# Editing a nanobody against 2-phospho-L-lactate guanylyltransferase

The target was 2-phospho-L-lactate guanylyltransferase: MQATSYTYDPETRSGSVLLDDGTPVEFDAAAFDAGGLRLLRPGQRVRIETEGAGGSLRITLVTLQTL

The starting nanobody, numbered sequentially rather than by an antibody scheme, was: QVQLVESGGGPVEAGGSLRLSCAASGRTSSIDDMAWFRQAPGKEREFLSVLMFKYGIISIADSVKGRFTMSRDPAKITVYLQMNGLKPEDTAVYYCAAYRRLYKYYYGPKNVEIDWGQGTQVTVSS

Co-folded model of the target and the binder:
Amino acid sequence: MQATSYTYDPETRSGSVLLDDGTPVEFDAAAFDAGGLRLLRPGQRVRIETEGAGGSLRITLVTLQTL
Amino acid sequence: QVQLVESGGGPVEAGGSLRLSCAASGRTSSIDDMAWFRQAPGKEREFLSVLMFKYGIISIADSVKGRFTMSRDPAKITVYLQMNGLKPEDTAVYYCAAYRRLYKYYYGPKNVEIDWGQGTQVTVSS
Repeated sequence: MQATSYTYDPETRSGSVLLDDGTPVEFDAAAFDAGGLRLLRPGQRVRIETEGAGGSLRITLVTLQTL
Repeated sequence: QVQLVESGGGPVEAGGSLRLSCAASGRTSSIDDMAWFRQAPGKEREFLSVLMFKYGIISIADSVKGRFTMSRDPAKITVYLQMNGLKPEDTAVYYCAAYRRLYKYYYGPKNVEIDWGQGTQVTVSS
């Protein structure tokens, strides 16, 4: 699934993305660390993995979008 | 509250161009970001572009990169979507969105408020 990086806090290694439908969704350090990135800048196109749906959607991995 | 009004849509022939506008009114000083989306009949809403005002950063979806450009009027809270080389598959309702972040309630979950425009129809004929 594609998304756009919205916020990132390097102290907590957590942040949020904008889904392609416009919805902001938070991710935690476990999801960030699973993606292998050292940092995330706002506006970067990312690939995410998720579990659940709707209001229970949670991000399990965040990494850069592969071209 | 922020009110958004899109304009500039309409019928256009394939290969043509349109410029969409989104004018914000109301509590516009609280807007952090503005974005463009579209939704074709029977499809999910699709991200096109976002402008993050604080950073001056524009992100554009790969599917429209090179054909669509986002910009802003520096004197107003108005953003534009310039669409070139239009194709029949670009036929959709185009939406503007404004994002407002509430940081003063840090203890709870991060809150983001979104205001959506009513949309403007773009119809690309072959």

Every structure and binding effect described here was inferred by computation, and none was observed in an experiment.

## Round 1: M52->N

We begin in the binder's CDR2, where M52->N lowered predicted affinity. The methionine had rested against the target's Y6, P42 and G43, whereas the asparagine found no lasting partner. A short, polar amide was probably a poor match for a patch built around tyrosine and proline rings. The starting design remained the incumbent, the best design so far.

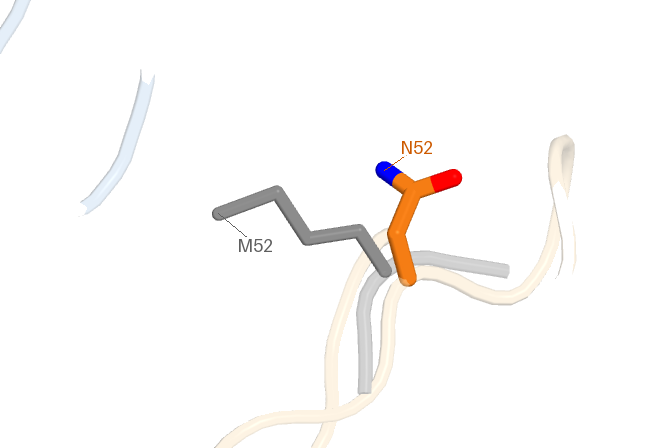
M52->N, with the old binder laid onto the new pose, the old side chain gray and the new one orange; target residues are blue in close-ups, but none is near enough to draw here. Here and below, any dashes link polar atoms that lie close in one sampled model; the description keeps to bonds found in a majority of the models.

## Round 2: Y99->I and V112->L

Two CDR3 edits, Y99->I and V112->L, were together computed to be unfavorable. Y99 had touched the target's L18 and hydrogen-bonded to the backbone of G22. Isoleucine, having no hydroxyl, gave up that bond and leaned on target Y6 instead. Position 112 kept its contacts with target Y6 and P24, so suspicion fell on position 99, although the pair could not settle the matter.

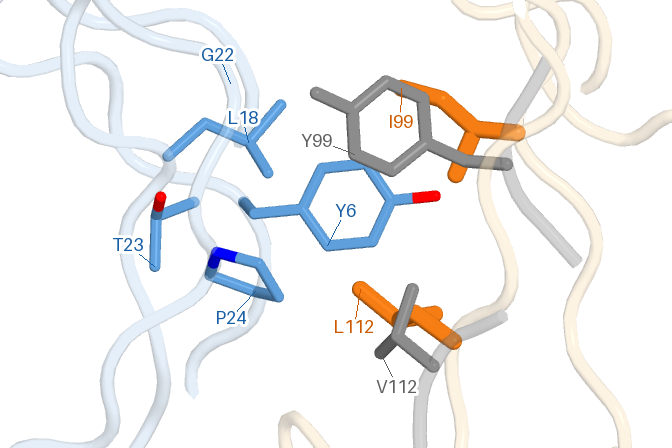
Y99->I and V112->L beside target Y6, L18, G22 and P24.

## Round 3: M52->I

With M52->I, the nanobody was less likely to bind, by the model. Isoleucine held on to the target's P42 but lost methionine's contacts with Y6 and G43. Being hydrophobic was apparently not enough, and a side chain that branches right beside the backbone may have been the wrong shape.

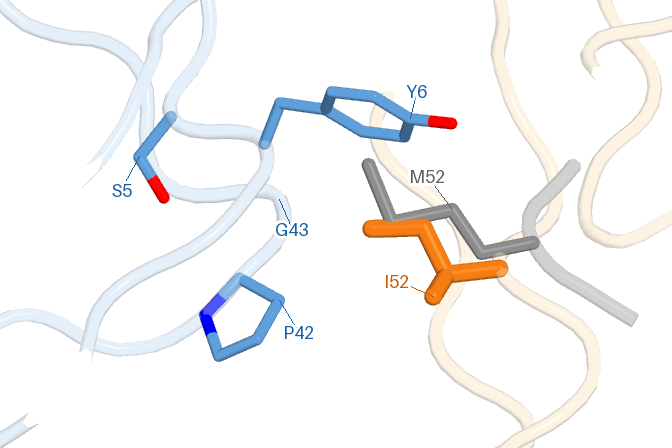
M52->I with target S5, Y6, P42 and G43.

## Round 4: M52->L and P109->A

Next came M52->L in CDR2 with P109->A in CDR3, and predicted affinity was higher. Leucine lay against the target's Y6 and P42, though no longer G43, and the binder's I57 loosened its contact with P42.

At position 109, proline had only grazed target E26. Alanine settled against P24, V25 and E26 and made a backbone hydrogen bond to E26. Replacing proline frees a backbone NH and relaxes the loop's geometry, which plausibly allowed this closer approach. Neither edit was tested alone, so the credit belonged to the pair, and both entered the new incumbent.

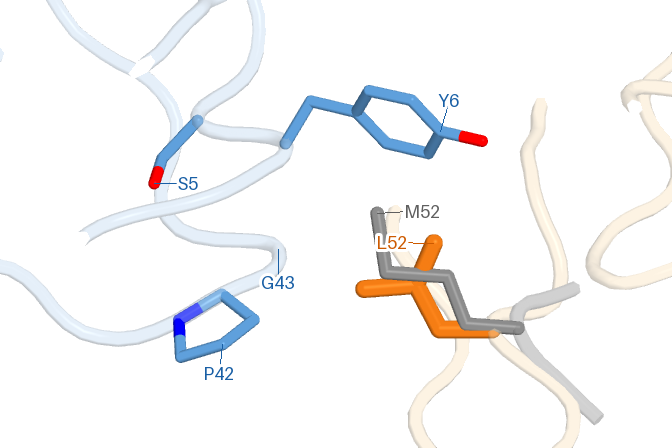
M52->L with target S5, Y6, P42 and G43.

## Round 5: L52->I and Y55->T

The CDR2 pair L52->I and Y55->T was expected to hurt, and was dropped. Isoleucine here reached the same target residues as leucine, Y6 and P42, while threonine lost the tyrosine's contact with P42. Aromatic rings sit well against proline, so that loss may have mattered, but the altered shape at 52 could also have been responsible.

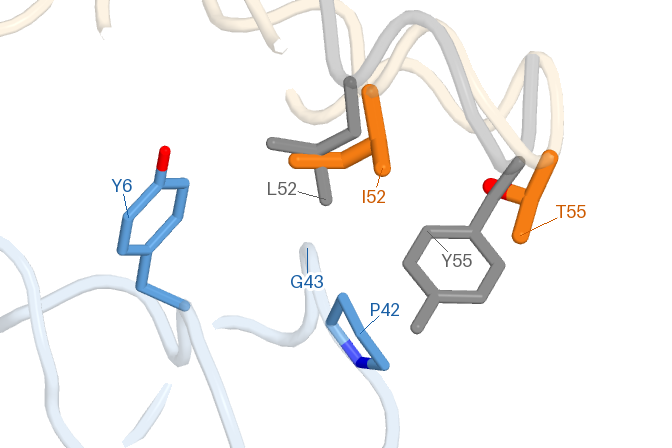
L52->I and Y55->T near target Y6, P42 and G43.

## Round 6: D33->A

In CDR1, D33->A left predicted affinity about the same. The aspartate had lain against the target's Y6 and hydrogen-bonded to it, while alanine scarcely reached it. The binder's neighboring D32 took over both roles, which may explain the tolerance. Farther away, binder Y107 lost touch with target Y8. The incumbent kept D33.

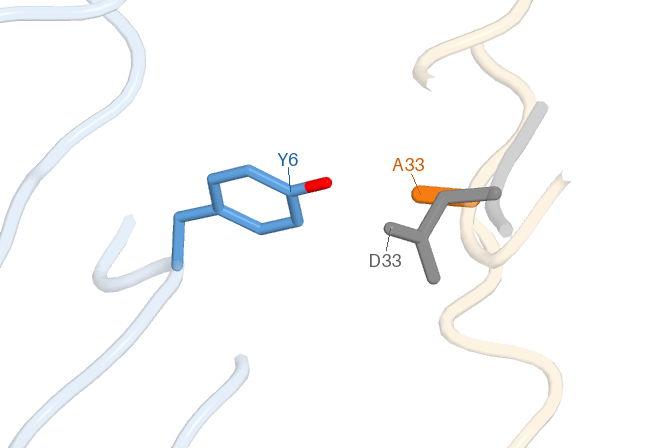
D33->A next to target Y6.

## Round 7: Y55->N and Y99->M

Combining Y55->N with Y99->M made the design far less likely to bind, by the model. In the incumbent, Y55 covered the target's P42, while Y99 met Y6 and L18 and hydrogen-bonded to the G22 backbone. The edited nanobody could not be placed reliably, so there were no new contacts to interpret. Removing aromatic rings from both loops may have been too much.

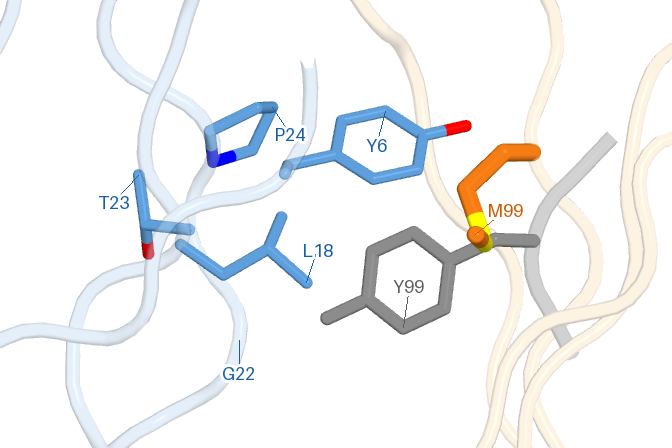
Y99->M with target Y6, L18, G22 and P24.

## Round 8: I57->L and Y99->A

Predicted affinity fell sharply with I57->L in CDR2 and Y99->A in CDR3. Again, no trustworthy arrangement of the complex emerged. I57 had only brushed the target's P42 and G43, whereas alanine at 99 removed both the ring that met Y6 and L18 and the hydroxyl suited to G22. The lost tyrosine was therefore the likelier cause.

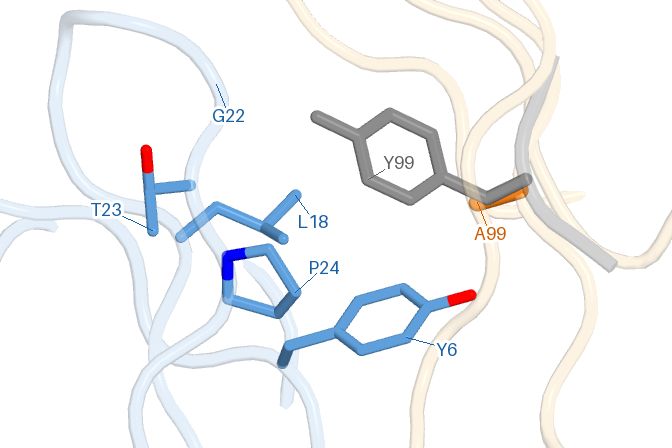
Y99->A with target Y6, L18, G22 and P24.

## Round 9: Y107->D

Farther along CDR3, Y107->D was computed to be roughly neutral, and the incumbent stood. Tyrosine had stretched across the target's T7, Y8 and D9. Aspartate touched only T7, but preserved the binder's backbone hydrogen bond to it. This suggested that the main chain mattered more here than the ring.

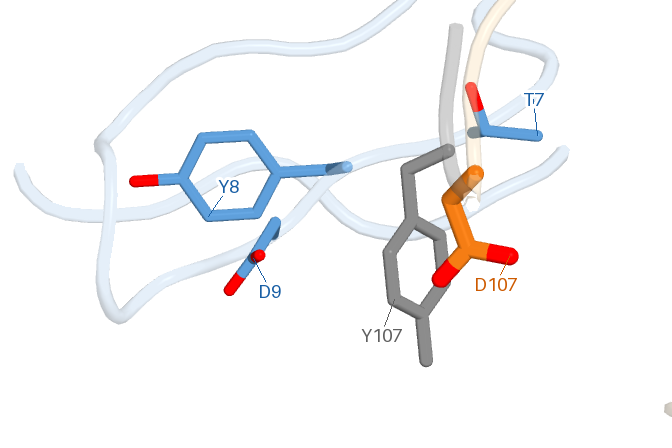
Y107->D alongside target T7, Y8 and D9.

## Round 10: Y106->L and A109->I

The CDR3 edits Y106->L and A109->I made little difference to predicted affinity and were not kept. Leucine forfeited the tyrosine's hydrogen bond to target E26. Isoleucine retained alanine's contacts and extended to target Y6 and S16. Meanwhile, binder Y107 stopped resting on T7, and binder K110 lost its backbone bond to E26. Gains and losses may have cancelled.

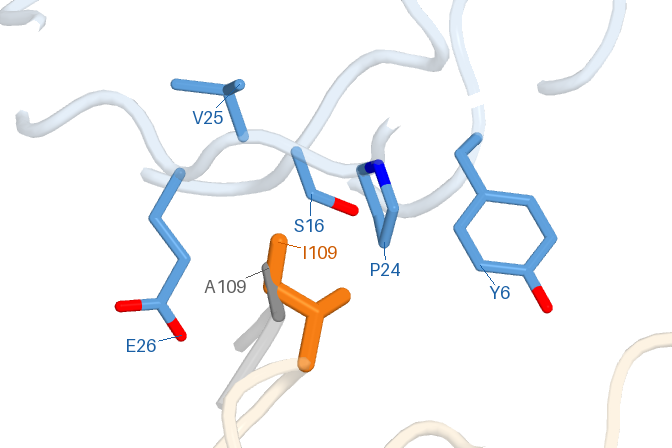
A109->I among target Y6, S16, P24, V25 and E26.

## Round 11: Y99->L and R101->V

Together, Y99->L and R101->V in CDR3 were computed to be strongly unfavorable. Leucine still met the target's Y6 and L18 but lacked the bond to G22. Valine at 101 kept arginine's contact with Y6 and added T7. Elsewhere, binder F47 parted from target R45, and binder Y107 lost its contact and backbone bond with T7. Hydrophobic contact at 99 seemed not to replace the hydrogen bond, though R101->V may have shared the blame.

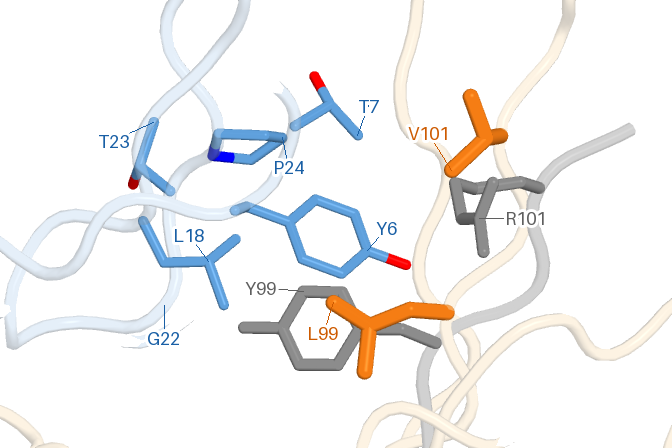
Y99->L and R101->V with target Y6, T7, L18 and G22.

## Round 12: Y107->R

With Y107->R, the nanobody was about as likely to bind as before, by the model, so the incumbent stayed. Arginine kept the backbone bond to target T7, touched D9 and hydrogen-bonded to the backbone of Y8. Binder R101 also gained a hydrogen bond to target Y6. Aromatic, acidic and basic residues had now fared alike at 107, consistent with a position that worked through its backbone.

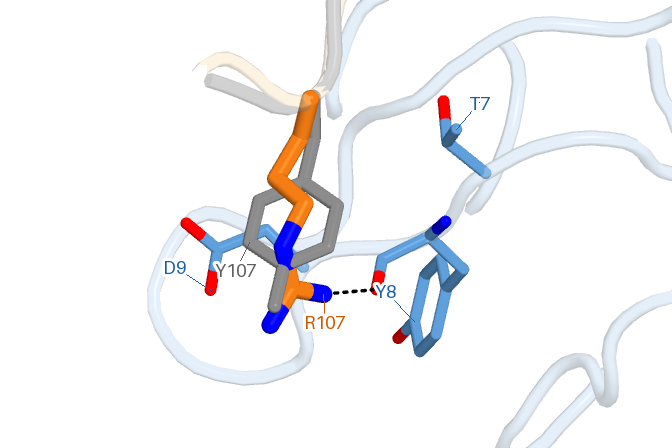
Y107->R alongside target T7, Y8 and D9.

## Round 13: G108->H and V112->W

Enlarging two CDR3 residues, through G108->H and V112->W, was expected to hurt badly. Glycine had skimmed the target's S16 and E26, and histidine made no stable contact. Tryptophan met target Y6 and P24, as valine had, but the binder shifted on the target.

Binder Y99 picked up P24, and binder Y107 gained E26 while losing its backbone bond to T7. The binder's F47 and R101 came away from target R45 and Y6, respectively. One reading was that the added bulk pushed the nanobody out of its seat.

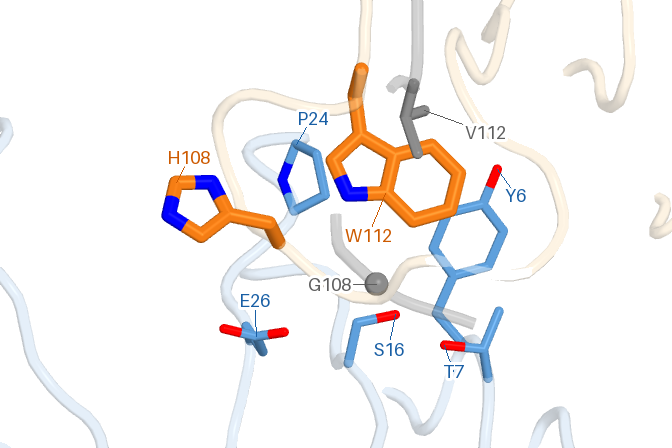
V112->W and G108->H with target Y6, T7, S16, P24 and E26.

## Round 14: G108->M

On its own, G108->M left predicted affinity essentially unchanged and was not adopted. Methionine made only glancing contact with target E26, and binder Y107 slipped off target Y8. Position 108 could evidently accept a larger, flexible side chain. That pointed toward tryptophan as the trouble in the previous round, without clearing histidine.

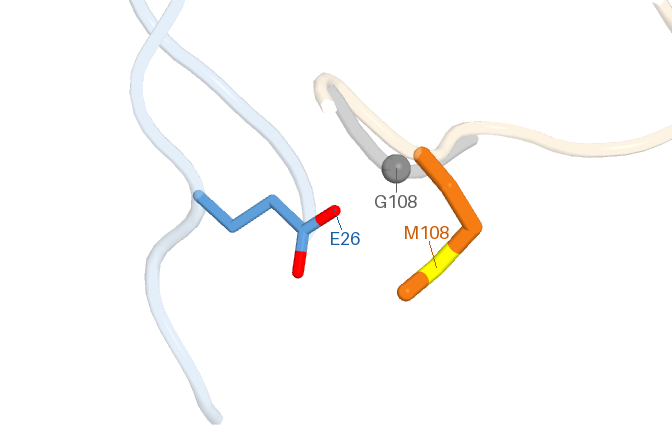
G108->M near target E26.

## Round 15: I57->T

Back in CDR2, I57->T was computed to be favorable, and it joined L52 and A109 in the incumbent. Both isoleucine and threonine only brushed the target's P42 and G43, so the contacts did not explain the gain. A smaller, more polar residue may simply have suited the edge of the interface.

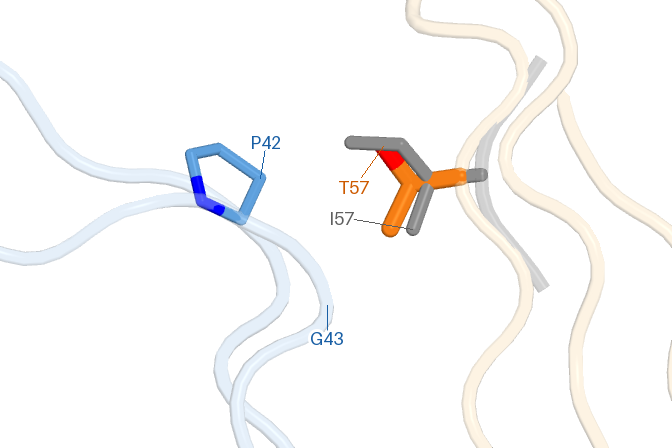
I57->T near target P42 and G43.

## Round 16: G108->L and A109->R

Against this new incumbent, G108->L with A109->R gave lower predicted affinity. Leucine lost glycine's faint contacts with target T7, G15, S16 and E26. Arginine formed a salt bridge with E26, but surrendered alanine's backbone bond to it and the contacts with P24 and V25. Binder Y106 also lost its bond to E26, and binder Y107 let go of T7. The charge pair apparently did not repay the loss of a closely fitted loop.

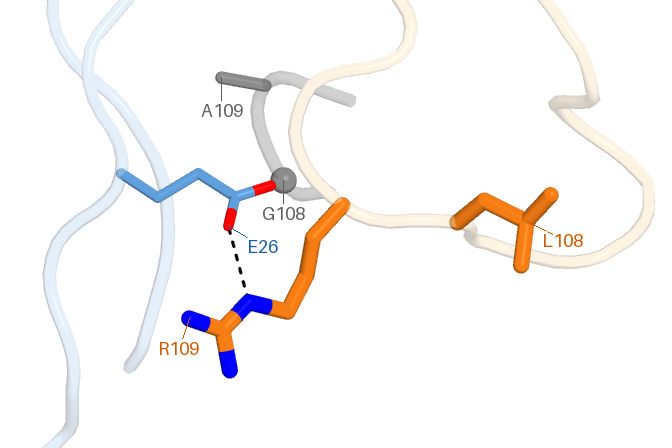
A109->R and G108->L with target E26, the old binder laid onto the new pose.

## Round 17: L52->I and G108->S

The pairing of L52->I with G108->S was expected to hurt. Isoleucine retained the contacts with target Y6 and P42. Serine made a hydrogen bond to target E26, but binder Y106 lost its own bond to that residue, and binder A109 drew away from target V25. The new bond looked like an exchange rather than an addition, and either edit could have caused the decline.

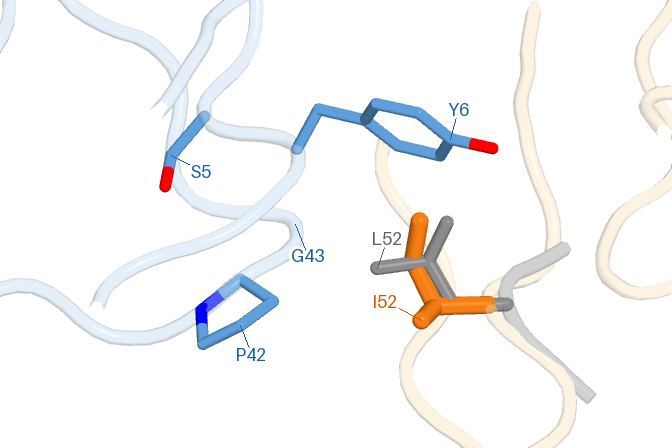
L52->I with target S5, Y6, P42 and G43.

## Round 18: L52->I

Made alone, L52->I lowered predicted affinity. Both isomers touched the target's Y6 and P42, so the contacts offered no explanation, although isoleucine's branching beside the backbone may have fitted less comfortably. This edit was thus enough to hurt the prediction by itself, and the earlier declines could not be pinned on Y55->T or G108->S.

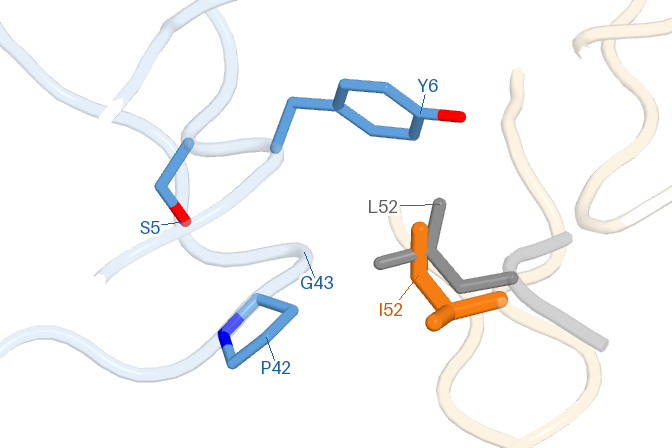
L52->I beside target S5, Y6, P42 and G43.

## The final design: M52->L, I57->T and P109->A

The best design carried M52->L, I57->T and P109->A. Its predicted affinity was far higher than that of the start, and its interface was modelled with moderate confidence.

Its sequence was: QVQLVESGGGPVEAGGSLRLSCAASGRTSSIDDMAWFRQAPGKEREFLSVLLFKYGTISIADSVKGRFTMSRDPAKITVYLQMNGLKPEDTAVYYCAAYRRLYKYYYGAKNVEIDWGQGTQVTVSS

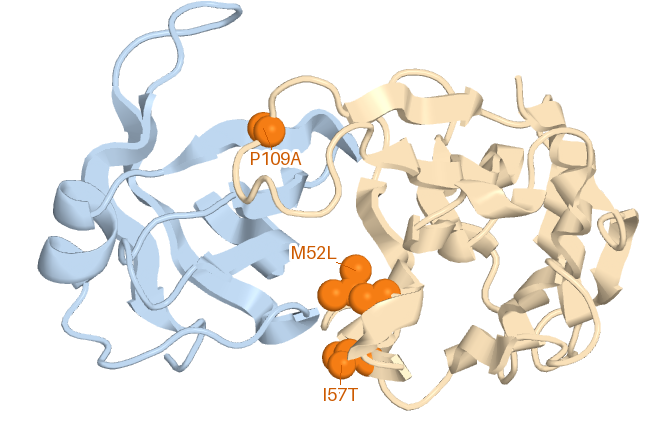
The whole final complex, with the target pale blue, the binder pale orange and the side chains changed by M52->L, I57->T and P109->A as orange spheres.

So what did this target want from a binder? The predictions favored tyrosine at binder position 99, set against target Y6 and L18 and hydrogen-bonded to the G22 backbone. Every design that replaced it fared worse, although each carried a second edit. They favored leucine at 52, facing target Y6 and P42, together with alanine at 109, lying along target P24 to E26 with its backbone free to bond. At the rim, they preferred threonine to isoleucine at 57.

Around these positions, binder D33 and R101 met target Y6, Y55 covered target P42, V112 rested on target P24, and Y106 and K110 bonded to target E26. The framework's F37, R45, F47 and S59 engaged the target's D20 to G22 loop, G43 and R45, but were never varied. Single edits at binder positions 33, 107 and 108 were tolerated without gain.

The predictions argued against asparagine or isoleucine at 52 and, less certainly because the edits came in pairs, against tryptophan at 112 and arginine at 109. Overall, they favored well-shaped hydrophobic side chains and intact hydrogen bonds to target T7, G22 and E26 over extra bulk or a new salt bridge.